Researcher: The target is a phage tail assembly protein from Acinetobacter: MKLSILGTLPVALTVLVKGKAVTSREIEFSDIDSAELIKARSSGISGDYLQIHELCAKIKLVDSKGEKHAVPYDVLAFSTSANLKKLEELEYELLVKLQAESSENQSS

The starting minibinder is: SMTREEKMDAFLDREFADATIEDLEHLLADLKDLMDKGTAQDFQKHMYKRAQERLAELKAEAA

Co-folded model of the target and the binder:
């Protein structure tokens, strides 16, 4: 099971899941393995922002029932920069949590 | 190269391709709520416009 944290975006995102709208401010930000990260970096076309592809691989939008949904590149790319800044904060918080757990596991 | 609006429209065309009348009506209600509260972003307002157009297209096809 991958380490994750929950956060609340300043502005809601709207995604379509099989045509059905999901609007939420709630985000699960998860660690991903190296293969997942490389795949995210490889999925972009010329002119795409690599950071956004990487963030989309790490996040899920959490609906009112607690179900988790992918966030498409364009949904994040066309969102306010305030949301991007919040995601950067969550990424840092997750890295701190991962480092703390790694140090505990290797303290012997 | 595509403008920002053209990129948004291409994305929305793909997302709406399989949407039903019921799906679009739910989406429109969701977005209307955000707009009424003054919390909708430009992309959500654009999505509202495009969803209205797609809904009209589907209703015309059903007639």
């Amino acid at each position: 099971m991958k380490l994750s944290i929950l956060g609340t975006l300043p502005v809601a995102l709207t995604v379509l899941v099989k045509g059905k709208a999901v609007t939420s401010r709630e985000i699960e930000f998860s660690d991903i393995d190296s293969a997942e990260l490389i795949k995210a970096r490889s999925s972009g076309i010329s002119g795409d922002y690599l950071q956004i592809h990487e963030l989309c691989a790490k996040i899920k939008l959490v609906d009112s029932k607690g179900e988790k949904h992918a966030v498409p590149y364009d949904v994040l790319a066309f969102s306010t920069s305030a949301n991007l800044k919040k995601l950067e904060e969550l990424e840092y918080e997750l890295l701190v949590k991962l480092q703390a757990e790694s140090s505990e596991n290797q303290s012997s | 190269s595509m403008t920002r609006e053209e990129k948004m429209d291409a994305f929305l065309d793909r997302e709406f391709a399989d949407a039903t009348i019921e799906d679009l009506e739910h989406l429109l209600a969701d977005l209307k709520d955000l707009m009424d509260k003054g919390t909708a972003q430009d992309f959500q307002k654009h999505m509202y416009k495009r969803a209205q157009e797609r809904l009209a297209e589907l209703k015309a096809e059903a007639a």

Modeller: All structures and binding outcomes here are computed, and none has been measured experimentally.

Researcher: Is the effect of the binder substitution Glu15→Trp on affinity positive, negative, or null?

Modeller: Strongly negative, by prediction. Glu15, in helix 1, only grazes target Leu16, yet with tryptophan no reliable complex emerges. The bulky ring may not fit, though that faint contact explains little.

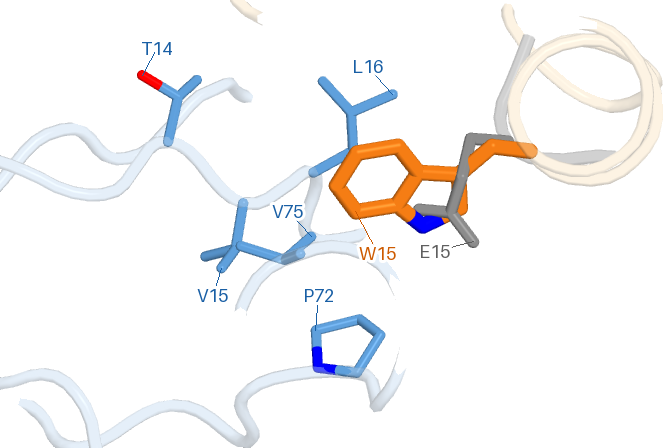
Glu15→Trp, with the old side chain gray, the new one orange, and target residues including Leu16, Pro72 and Val75 blue. These views use one predicted model apiece and draw its polar contacts as dashes; the text follows the consensus of the predictions, so the two can differ.

Researcher: If we make Lys7→Tyr, do we lose affinity?

Modeller: Yes, predicted affinity falls. Lys7, in helix 1, brushes target Phe78, and tyrosine merely skims target Ile45 and Phe78. It seems to give up a charge without gaining real packing.

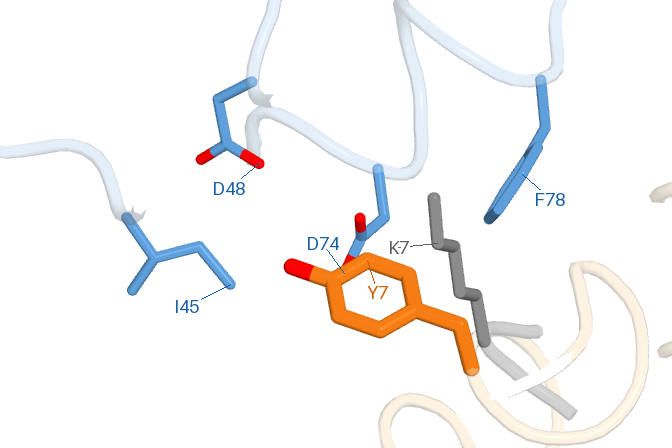
Lys7→Tyr near target Ile45 and Phe78.

Researcher: Up, down, or flat: binding after Leu34→Val?

Modeller: Far down, in the prediction. Leu34, in helix 2, rests against target Thr23, while the valine candidate has no dependable placement. Valine's shorter reach or lower helix propensity could be responsible.

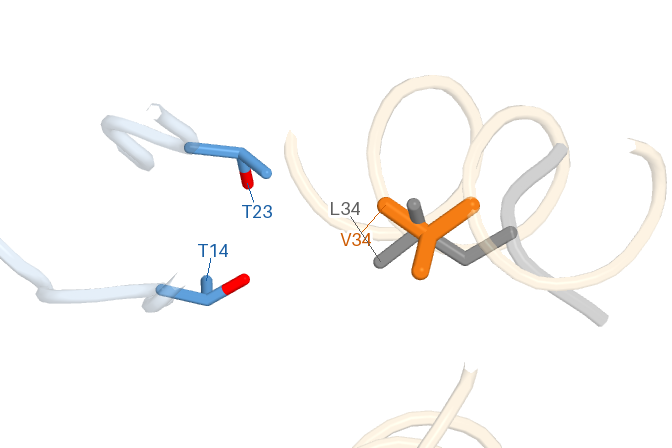
Leu34→Val near target Thr14 and Thr23.

Researcher: Assess whether Phe11→His damages binding.

Modeller: It does; modelled binding suffers badly. Phe11, in helix 1, lies against target Pro72, Asp74 and Val75. With histidine the docking becomes uncertain, suggesting that this patch needs a more hydrophobic ring.

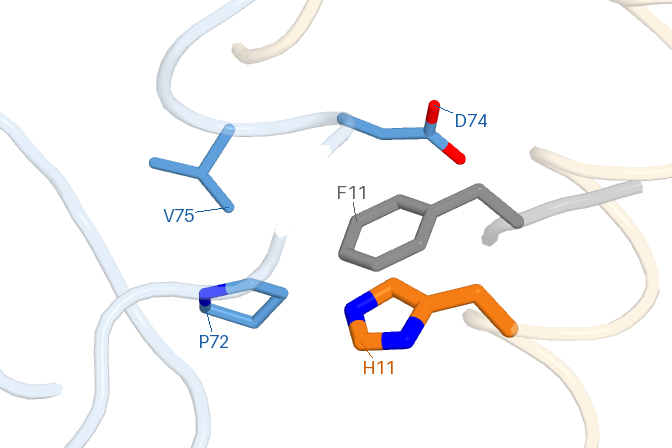
Phe11→His beside target Pro72, Asp74 and Val75.

Researcher: Should Gln44→Ile be considered a gain-of-binding variant?

Modeller: No, a large loss is predicted. Gln44, in helix 3, hydrogen-bonds to target Thr14 and the backbone of target Ala12. Isoleucine's side chain can make neither bond, which may be why no convincing complex appears.

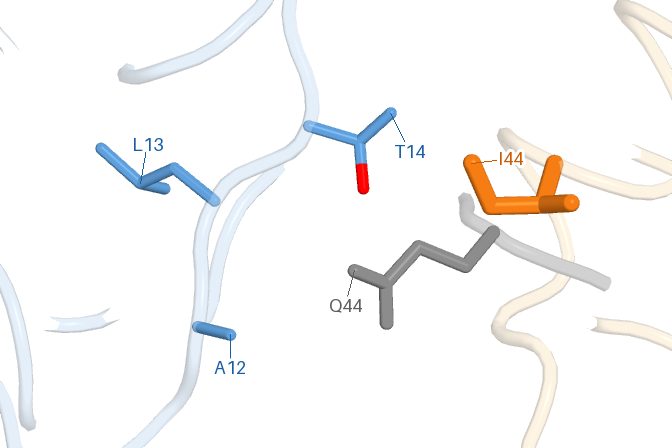
Gln44→Ile beside target Ala12, Leu13 and Thr14.

Researcher: Before I order Phe16→Val, does it hurt binding?

Modeller: Yes, predicted binding suffers. Phe16, in helix 1, presses against target Leu16, which the smaller valine hardly reaches. Binder Met47 gains contact with target Thr14, apparently too little to compensate, and binder Asp30 loses its hydrogen bond to target Thr23.

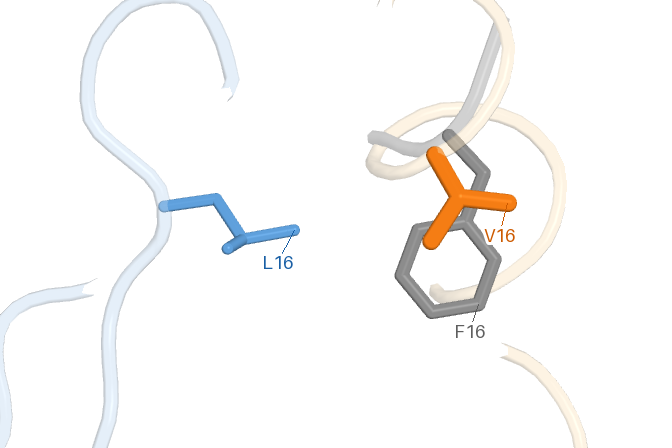
Phe16→Val beside target Leu16.

Researcher: Is the effect of Thr39→Ile positive, negative, or null?

Modeller: Negative, as computed. Either side chain at this loop position only grazes target Val11, so the extra hydrophobicity buys no packing. The bond between binder Asp30 and target Thr23 disappears, perhaps through an indirect shift.

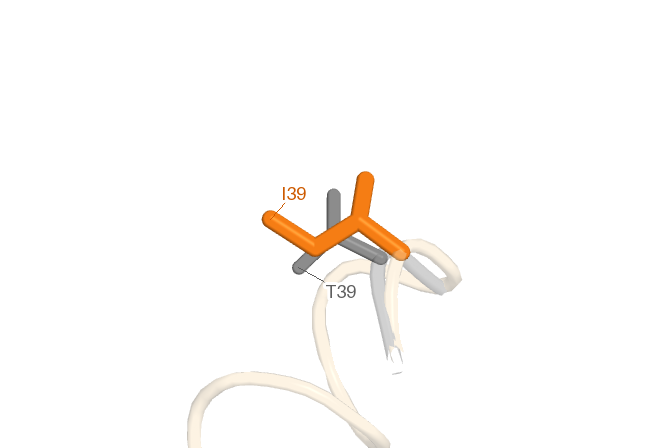
Thr39→Ile, with no target residue close enough to draw.

Researcher: Up, down, or flat after Leu27→Asn?

Modeller: Flat, by prediction. Leu27, in helix 2, sits against target Leu16 and Ala21. Asparagine instead hydrogen-bonds to the target backbone at Gly19 and Ala21 and contacts target Lys20 and Ala21. Binder Glu15 and Met47 also settle against target Leu16 and Thr14, respectively. These gains seem to balance the lost leucine packing, and Leu27 stays.

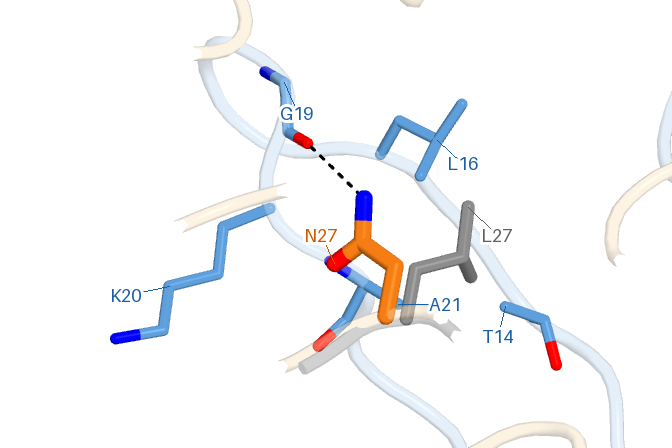
Leu27→Asn near target Leu16, Gly19, Lys20 and Ala21.

Researcher: Assess whether Asp23→Asn damages binding.

Modeller: It doesn't; predicted binding improves, making this the best design so far. Both residues, in helix 2, lie against target Gly19, so contacts don't explain the gain. A neutral amide may be easier to shield from water against that loop.

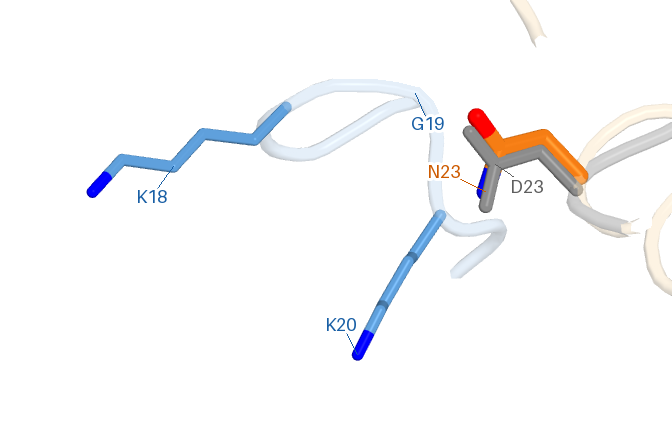
Asp23→Asn beside target Lys18, Gly19 and Lys20.

Researcher: With Asn23 carried forward, is Phe11→Pro a gain-of-binding variant?

Modeller: No, computed binding drops sharply, leaving no trustworthy arrangement. Proline removes the ring that covers target Pro72, Asp74 and Val75 and, lacking a backbone amide hydrogen, may also distort helix 1.

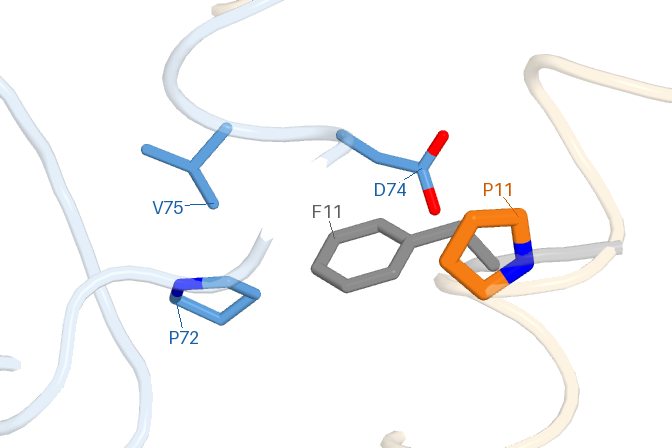
Phe11→Pro laid onto the earlier design's pose, beside target Pro72, Asp74 and Val75.

Researcher: Before Arg14→Lys goes on the order sheet, does it hurt binding?

Modeller: No, it's predicted to be essentially neutral. Arg14, in helix 1, forms a salt bridge with target Asp74, whereas lysine finds no lasting partner on the target. The bridge therefore seems to contribute little, though Arg14 is retained.

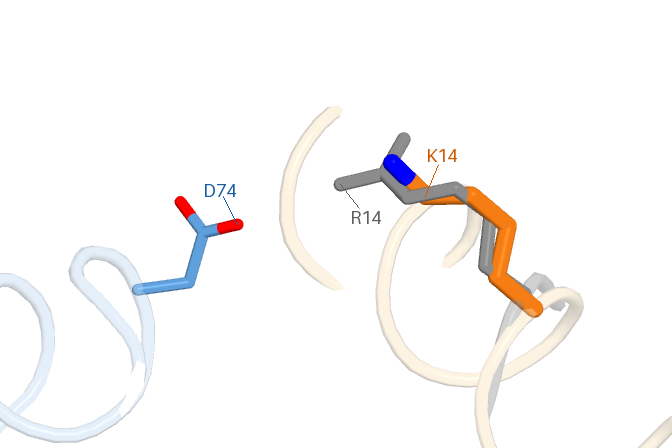
Arg14→Lys near target Asp74.

Researcher: Is the effect of Asp30→Glu positive, negative, or null?

Modeller: Null, as modelled. The longer glutamate keeps the hydrogen bond from helix 2 to target Thr23 and adds contact with target Ala21. Either acid appears to serve, and Asp30 stays.

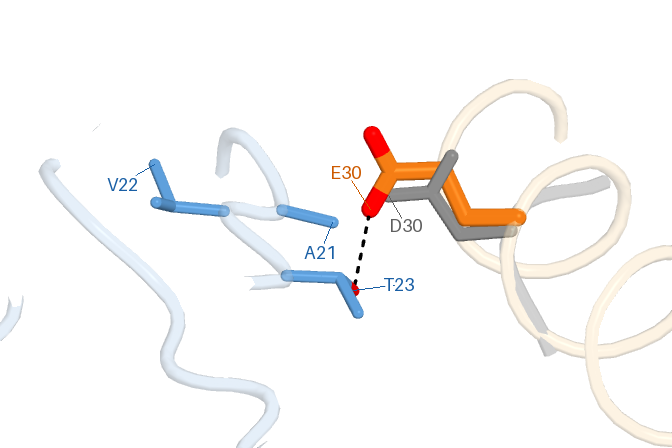
Asp30→Glu beside target Ala21, Val22 and Thr23.

Researcher: If we make Met8→Leu, do we lose affinity?

Modeller: Yes, predicted affinity falls steeply. Both side chains reach from helix 1 to target Phe78, so the contacts leave this unexplained. Flexible methionine may fit the ring in a way that branched leucine cannot.

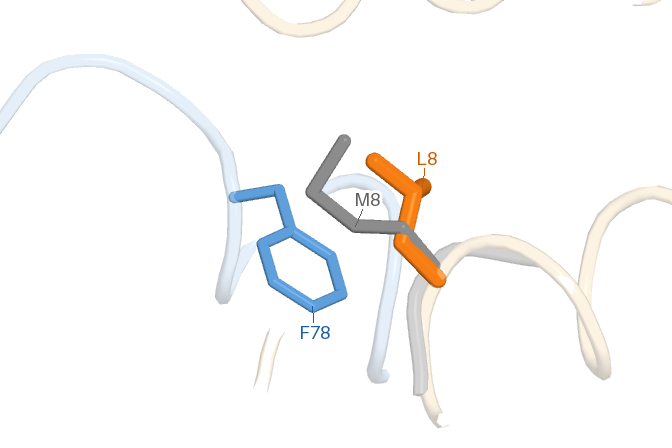
Met8→Leu beside target Phe78.

Researcher: Up, down, or flat: binding after Gln41→Asp?

Modeller: Up, by prediction, and this candidate becomes the best design so far. Gln41, in a loop, leans on target Val11 and Thr80, while aspartate keeps only the Val11 packing. That doesn't explain a gain, though aspartate might stabilize the start of helix 3.

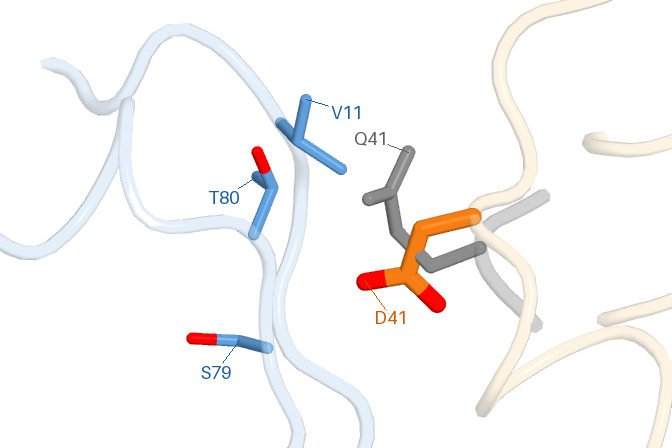
Gln41→Asp near target Val11, Ser79 and Thr80.

Researcher: Keeping Asn23 and Asp41, assess whether Arg4→Gln damages binding.

Modeller: It doesn't; modelled binding is stable. Glutamine preserves this helix 1 contact with target Phe78, and binder Lys7 now also rests on that ring. The charge at position 4 seems dispensable, but Arg4 stays.

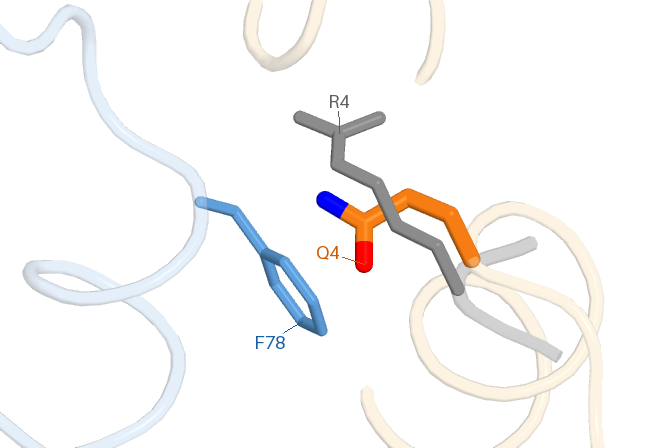
Arg4→Gln beside target Phe78.

Researcher: Should Glu15→Arg be considered a gain-of-binding variant?

Modeller: No, a severe loss is expected. Glutamate's light touch on target Leu16 gives way to an uncertain complex. Arginine and tryptophan both add bulk and remove a negative charge, so either property could matter; the contacts don't settle it.

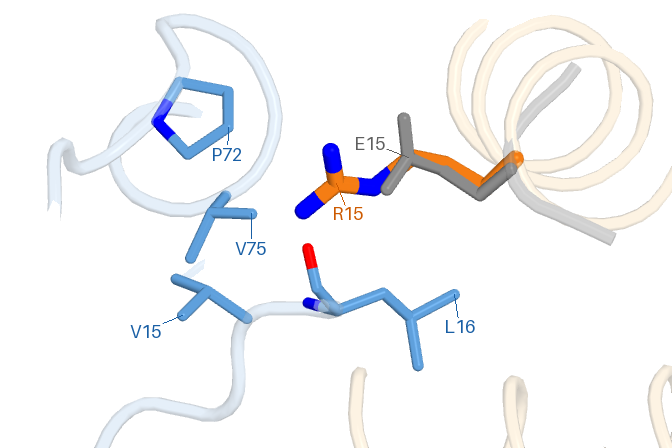
Glu15→Arg near target Val15, Leu16, Pro72 and Val75.

Researcher: Before I order Gln44→His, does it hurt binding?

Modeller: No, it's predicted to help, and His44 joins the best design so far. Histidine preserves the hydrogen bonds to target Thr14 and the target's Ala12 backbone. Unlike isoleucine it offers polar groups, and its ring may hold them more rigidly than glutamine does.

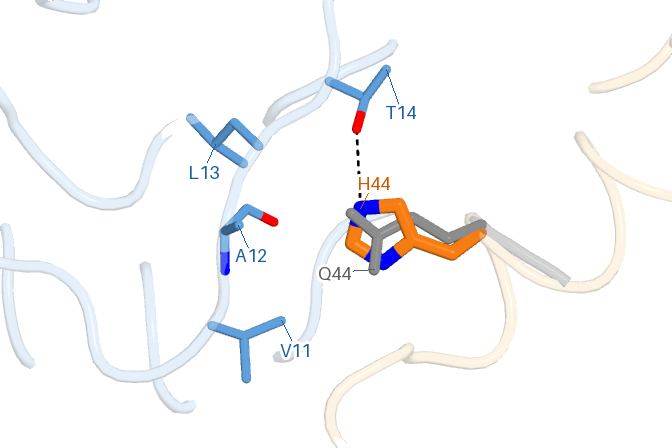
Gln44→His beside target Ala12, Leu13 and Thr14.

Researcher: Is the effect of Phe11→Asn positive, negative, or null?

Modeller: Strongly negative, as computed. Asparagine hydrogen-bonds to target Asp74 but gives up the ring's packing on target Pro72, Asp74 and Val75. Binder Arg4 gains a salt bridge to target Asp48 and contact with target Tyr73, and binder Met8 meets target Asp74. Meanwhile, binder Arg14 loses its salt bridge, and binder Asp41 loses both its contact with target Val11 and a hydrogen bond it has by now formed to the target's Thr80 backbone. The phenyl ring probably anchors the interface, consistent with the histidine and proline candidates.

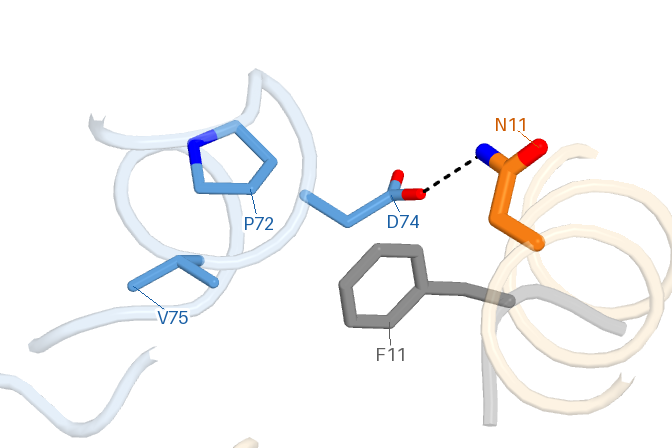
Phe11→Asn beside target Pro72, Asp74 and Val75.

Researcher: Which design is best overall?

Modeller: The one combining Asp23→Asn, Gln41→Asp and Gln44→His, which has a confidently modelled interface and far better predicted binding than the start: SMTREEKMDAFLDREFADATIENLEHLLADLKDLMDKGTADDFHKHMYKRAQERLAELKAEAA

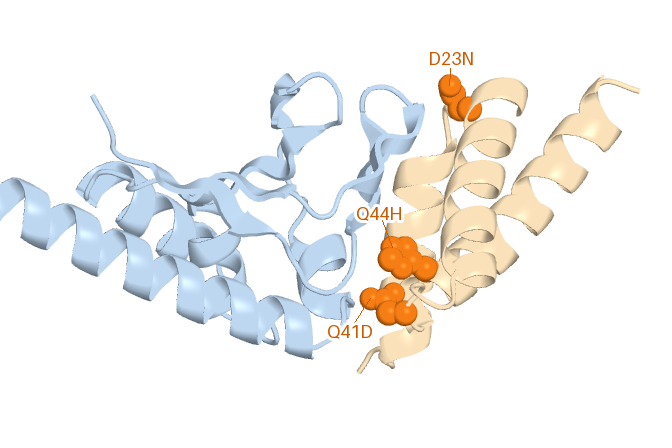
The final complex, with the target pale blue, the binder pale orange, and side chains differing from the start as orange spheres.

Researcher: What does this target want from a binder?

Modeller: The predictions favor well-fitted hydrophobic side chains: Phe11 on target Pro72 and Val75, Met8 on target Phe78, Phe16 on target Leu16, and Leu34 on target Thr23. They also favor hydrogen bonding from binder position 44 to target Ala12 and Thr14, with histidine the best tried, plus neutral Asn23 against target Gly19 and Asp41 by target Val11 and Thr80.

Binder positions 4, 14, 27 and 30 tolerate the polar alternatives tried. The predictions argue against shrinking or reshaping the hydrophobic anchors, making position 44 nonpolar, or adding bulk at binder positions 7, 15 and 39, however slight their contact with the target looks.